The target is the flagellar protein FliT from Burkholderiaceae: MTTDTLNQALHLTHAMQSATALRDWERVAALADARSPLLMGLSPEQTPEALDTIRRIMEIDASIAQDAQADRDQLAQQFTASRERIRAAGLYQATGML

Our starting design is a 91-residue minibinder: LKKMLKKLEKKVKKLKKLIKKVAKEAVEEGDEGEALLAKLYYQLAYNAYALAMIIAAQIGDEESEKTLKRIEKTYKEVEKIYKEMEKELAS

The predicted pose of the binder on its target:
């Protein structure tokens, strides 16, 4: 019972990791939402093997959070570069009118 | 186990910093992508808190209960930030 619940949570965690690799953040969030009741339902008594599974979930979740931030930072850099090109184009356009 | 609990505290604190940034930007710009990231950070913080409850219970000492209370406090701050963002975006 408890082991099955934790294994289900791990399977969802692996699905979240796969969705992260595809940068499908909407799917990652949906999978995390589905996983949440499984994690909240876990008993406080866990075997050493179950604790190792919990450690794997923690590590994957940390990686997902880091990848999400890195992806957002990369998009922000691309957006800033586009804004600089639009400003430069506007300056060039203004100069041409003069 | 205590190392795992300390890692969870650090993760929830980091998630608090991340959600503060993206929630502010989501409200200011109306950006659905930043709102989605805020939701993800909130869900990860909730799950980290759930795992922290399990690990603190396994340890069962006073130090770990104090750590869990700090994690809970930080998680509640994350929840507040997320809920406030949702209210502002819905208006």
């Amino acid at each position: 019972m408890t082991t099955d619940t934790l294994n289900q949570a791990l399977h969802l965690t692996h699905a979240m990791q796969s969705a992260t690799a595809l940068r499908d953040w909407e799917r990652v969030a949906a999978l995390a939402d589905a996983r949440s009741p499984l994690l909240m339902g876990l008993s406080p008594e866990q075997t050493p093997e179950a604790l190792d599974t919990i450690r794997r979930i923690m590590e994957i979740d940390a990686s997902i959070a880091q990848d999400a931030q890195a992806d957002r930072d990369q998009l922000a850099q691309q957006f800033t570069a586009s804004r600089e090109r639009i400003r430069a184009a506007g300056l060039y356009q203004a100069t041409g009118m003069l | 186990l205590k190392k795992m609990l300390k890692k969870l505290e650090k993760k929830v604190k980091k998630l608090k910093k991340l959600i503060k940034k993206v929630a502010k930007e989501a409200v200011e710009e109306g950006d659905e992508g930043e709102a989605l990231l805020a939701k993800l950070y909130y869900q990860l913080a909730y799950n980290a808190y759930a795992l922290a409850m399990i690990i603190a219970a396994q340890i069962g000492d006073e130090e770990s209960e104090k750590t869990l209370k700090r994690i809970e406090k930080t998680y509640k701050e994350v929840e507040k930030i997320y809920k406030e963002m949702e209210k502002e975006l819905a208006s």

The site is mostly helical. FliT offers nonpolar surface around W25, L39, M40 and M58, with charged residues such as D33, D61 and R72 alongside. The binder lays its second helix across this surface, while its first helix follows the target from about R55 to R72. Every structure and binding outcome here is a computed prediction, with no measured affinity behind it.

## Round 1: L37E/Q58W

We begin with L37E/Q58W, which is predicted to bind much more weakly than the start. Binder L37 originally rests against target R72, and binder Q58 hydrogen-bonds to the target backbone at P44 and Q46. The variant has no reliable placement on FliT, so we cannot tell which edit does the damage. The start remains our working design.

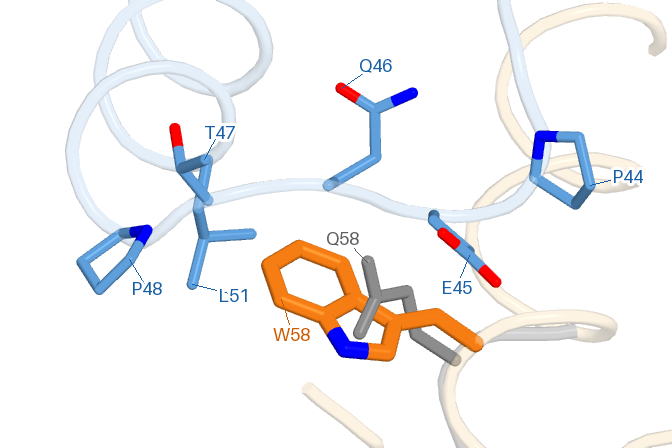
Q58W is shown with the old side chain in gray, the new one in orange and target residues, including P44 and Q46, in blue. Here and below, any dashes link polar atoms that lie close in one sampled model; the text goes by what most predictions agree on, which may be fewer bonds.

## Round 2: L36Y/A50Q

With L36Y/A50Q, predicted binding is far weaker. In the working design, binder L36 lies against target W25 and E26, and binder A50 against target L39 and M40. Larger side chains may not fit there, but we have no trustworthy complex in which to check.

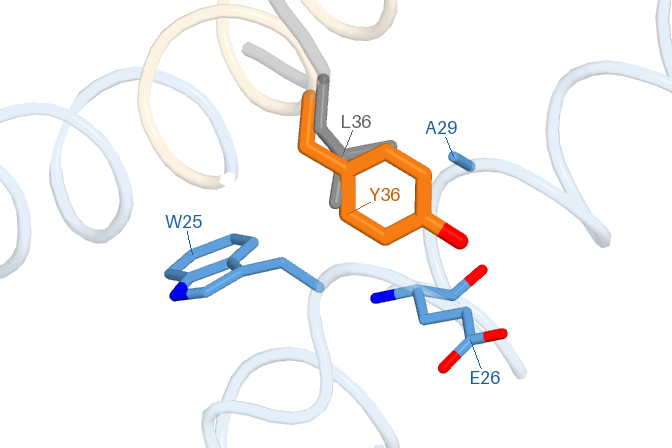
L36Y appears beside target W25, E26 and A29.

## Round 3: L15F

The single edit L15F is expected to bind much more weakly. Binder L15, in the first helix, only grazes target A65. A rigid ring might crowd the interface or disturb the binder's own helices, though the variant's position is too uncertain to say.

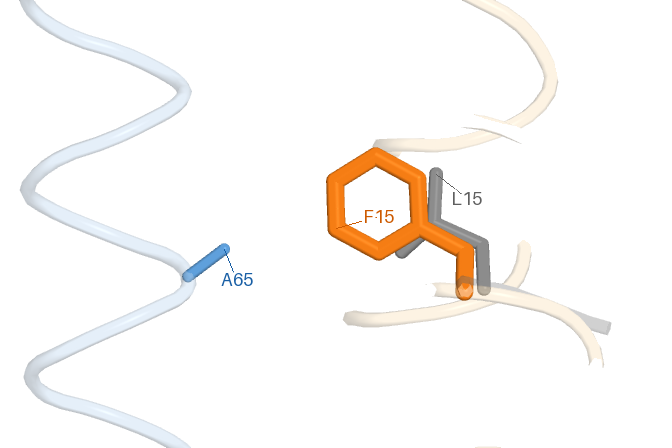
L15F is drawn with target A65.

## Round 4: K11R/L44K

Next comes K11R/L44K, and modelled binding falls sharply, with no dependable docking. Binder K11 normally hydrogen-bonds to the backbone of target M58, while binder L44 sits against target D61 and A65. Burying a lysine could be costly even near an aspartate, but the pair does not isolate that effect.

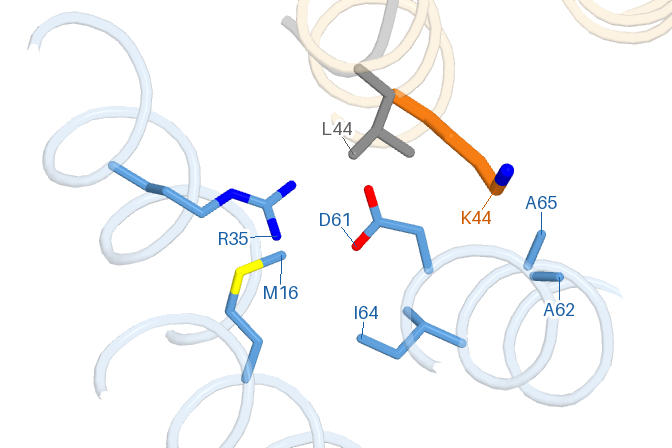
L44K is shown among target R35, D61, I64 and A65.

## Round 5: L37R/Y46F

L37R/Y46F is predicted to bind more weakly. Binder R37 stays against target R72 and adds a salt bridge to target D71, while binder F46 meets target S36 and M40 as the tyrosine does. These contacts do not explain the loss, and we stay with the start.

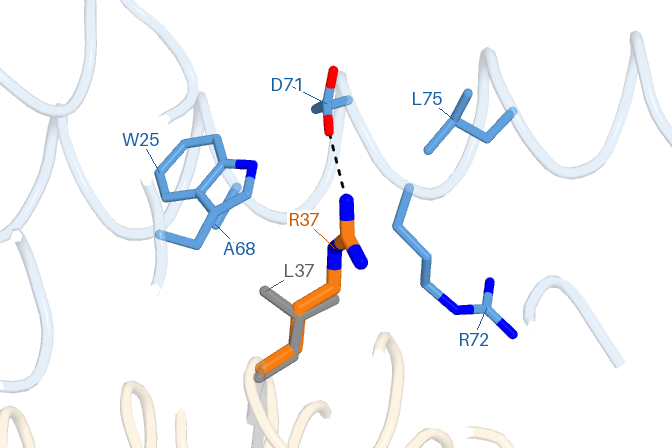
L37R appears with target W25, D71 and R72.

## Round 6: E34A/L36T

E34A/L36T is predicted to bind more tightly, and it becomes the working design. Binder position 34 skims target R72 before and after, and binder T36 retains contact with target W25 and E26. Nearby, binder L37 now reaches target W25, and binder L40 reaches target A29. Smaller side chains may let this end of the second helix settle closer, though neither edit can claim the credit alone.

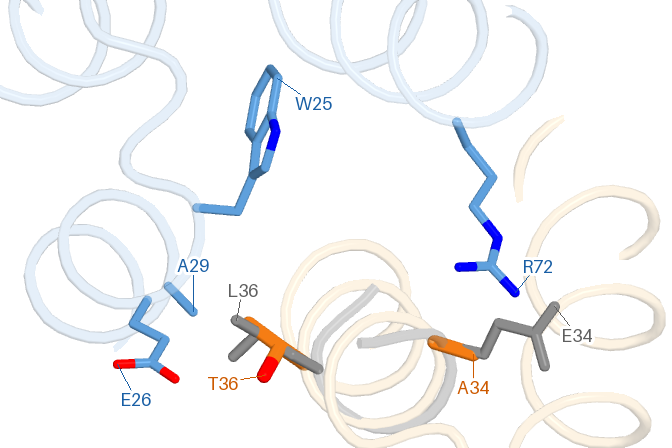
L36T and E34A are drawn with target W25, E26, A29 and R72.

## Round 7: N47A

With N47A, computed binding tightens, so we carry the edit forward. Binder N47, midway along the second helix, hydrogen-bonds to target S36 and leans on target L39. Alanine only brushes target R35, L39 and D61, but binder I54 gains contact with the target's own I54. Perhaps the hydrogen bond does not repay the cost of fitting in an amide and stripping away its water.

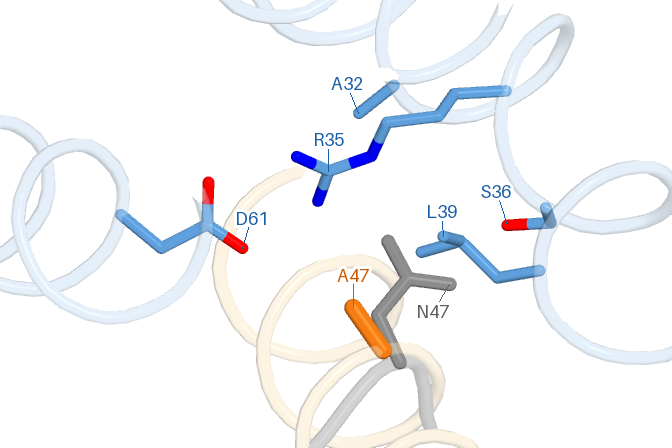
N47A is shown near target R35, S36, L39 and D61.

## Round 8: A47E/A57V

The A47E/A57V variant is expected to bind much more weakly than the working design. Binder E47 forms a salt bridge with target R35, but also brings its negative charge close to target D61. Binder V57 makes fuller contact with target P44 than alanine does. Repulsion and crowding at binder position 47 are plausible causes, although the valine may contribute.

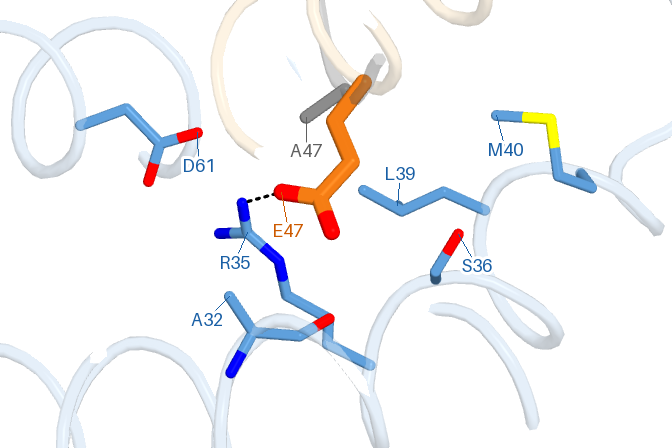
A47E appears among target R35, S36, L39 and D61.

## Round 9: Y46K

For Y46K the prediction is tighter binding, and the lysine joins the working design. Binder position 46 gives up contact with target S36 but stays against target M40, as lysine's long hydrocarbon stem allows. Binder K39 also gains a salt bridge to target D33, so some of the benefit may be indirect.

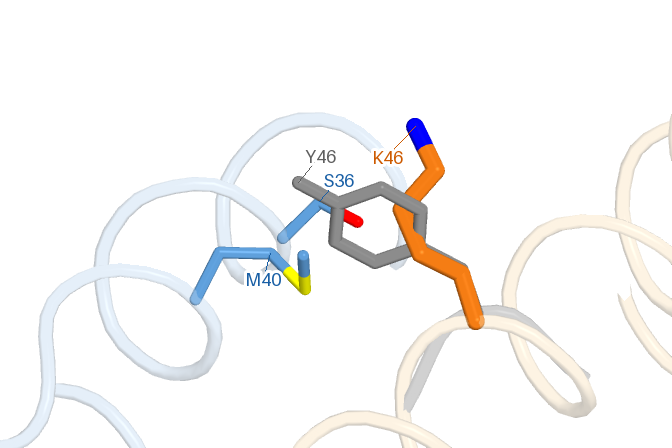
Y46K is drawn beside target S36 and M40.

## Round 10: L8Y

Back in the first helix, L8Y weakens predicted binding. Either side chain meets target M58, but with tyrosine, binder K39 loses its bridge to target D33 and binder M53 leaves target M40. The larger ring may shift how the whole binder sits.

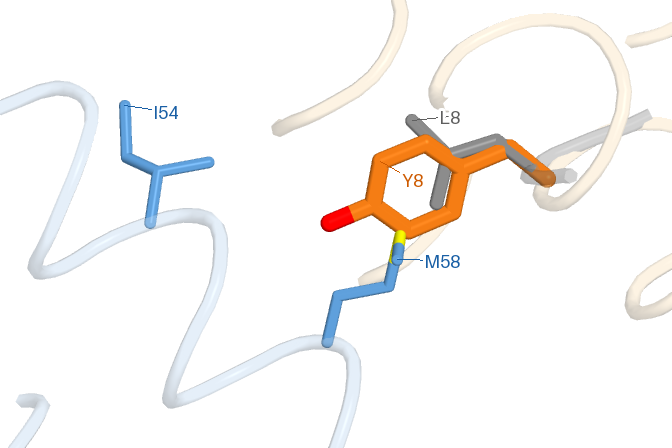
L8Y is shown with target I54 and M58.

## Round 11: L44R

L44R is modelled as binding much more weakly. The arginine remains against target D61 but trades target A65 for A62. Meanwhile, binder M4 loses contact with target M58, and binder K11 loses its hydrogen bond to that residue's backbone. A long, charged side chain seems to suit this spot poorly, which also fits the lysine in round 4.

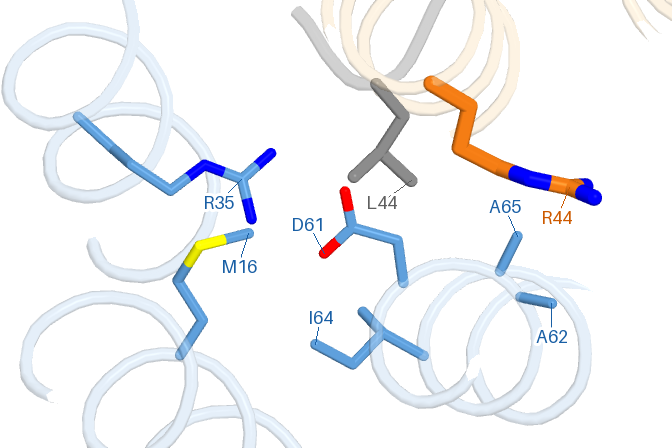
L44R appears with target D61, A62 and A65.

## Round 12: A47L/I54M

When we try A47L/I54M, computed binding is weaker. Binder L47 presses against target L39 and M40, while binder M54 keeps the target loop contacts at L42, P44 and Q46 but loses target I54. The bridge from binder K39 to target D33 also goes. Added bulk at 47 or the loss of a branched shape at 54 could be responsible.

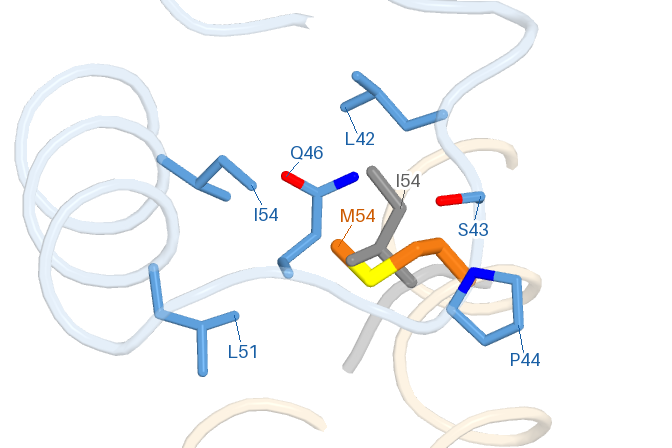
I54M is drawn with target L42, P44, Q46 and I54.

## Round 13: A34I

A34I is predicted to bind more weakly. Neither residue makes much contact with target R72, yet the salt bridges from binder D31 to target R72 and from binder K39 to target D33 disappear. Isoleucine favors helices less than alanine does, so it may unsettle the beginning of the second helix.

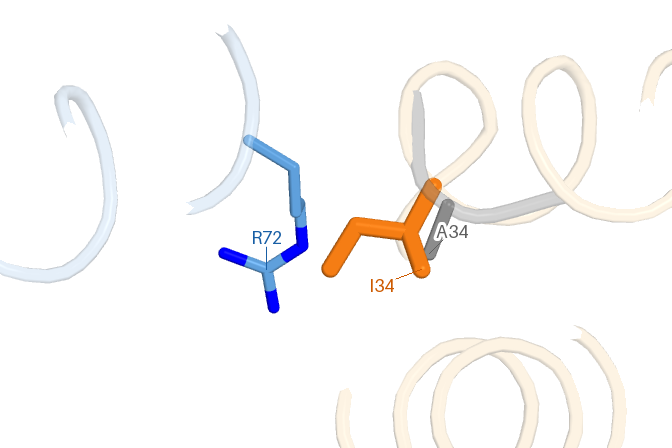
A34I is shown beside target R72.

## Round 14: E25D

E25D leaves predicted binding about the same, and we keep the glutamate. From the binder's first helix, either acid forms a salt bridge with target R72, suggesting that this pairing tolerates a shorter reach.

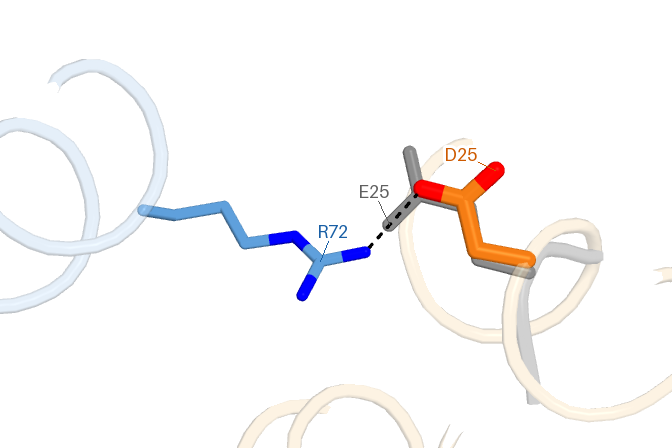
E25D appears with target R72.

## Round 15: L44I

With L44I, expected affinity is essentially unchanged, so leucine stays. Isoleucine covers the same target residues, D61 and A65. Set beside the lysine and arginine variants, this suggests that binder position 44 needs moderate nonpolar bulk more than one exact shape.

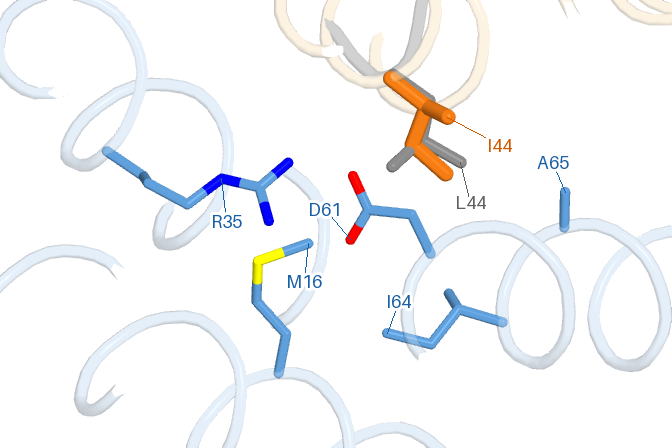
L44I is drawn among target D61, I64 and A65.

## Round 16: K11E/Q43H

K11E/Q43H is predicted to bind more tightly, and we keep both edits. Binder E11 still touches target A62 but lacks the lysine's hydrogen bond to the backbone of target M58. Binder H43 lies against target A32 and D33, as glutamine does, while its hydrogen bond moves from target D33 to S36. The ring may suit this partly polar patch, but we cannot separate the two edits.

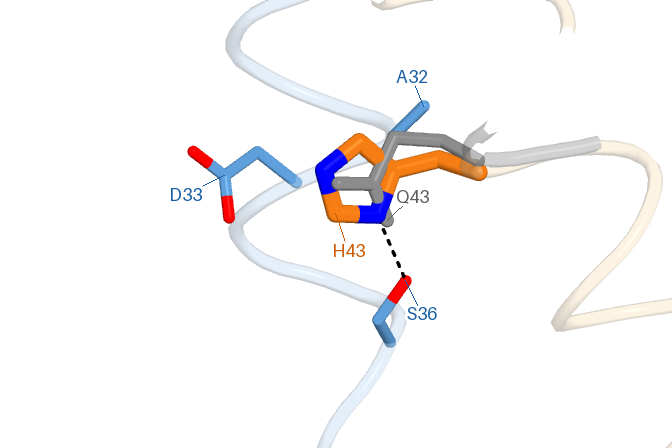
Q43H is shown with target A32, D33 and S36.

## The overall picture

The best design of the series carries K11E/E34A/L36T/Q43H/Y46K/N47A and is predicted to bind much more tightly than the start.

Here is its sequence: LKKMLKKLEKEVKKLKKLIKKVAKEAVEEGDEGAATLAKLYYHLAKAAYALAMIIAAQIGDEESEKTLKRIEKTYKEVEKIYKEMEKELAS

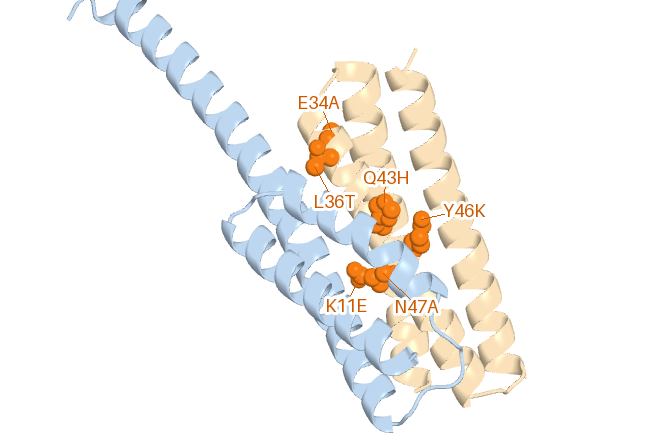
The whole final complex shows the target in pale blue and the binder in pale orange, with side chains that differ from the start as orange spheres.

So what does FliT want from a binder? The predictions favor a nonpolar face along the second helix: binder L37 and L40 at target W25, leucine or isoleucine at binder position 44 against target A65, and binder A50, L51, M53 and I54 over the target patch around L39, M40 and I54. From the first helix, binder M4 and L8 cover target M58.

Around that face, the favored models pair binder E25 and D31 with target R72, and binder K39 with target D33. They prefer lysine to tyrosine at binder position 46, and a small alanine at 47. Binder A34 with T36, and E11 with H43, are favored as pairs.

The predictions argue against aromatic rings at binder positions 8 and 15, isoleucine at 34 and a long positive side chain at 44. Less certainly, because those edits come paired with others, they also discourage bulk or negative charge at 47.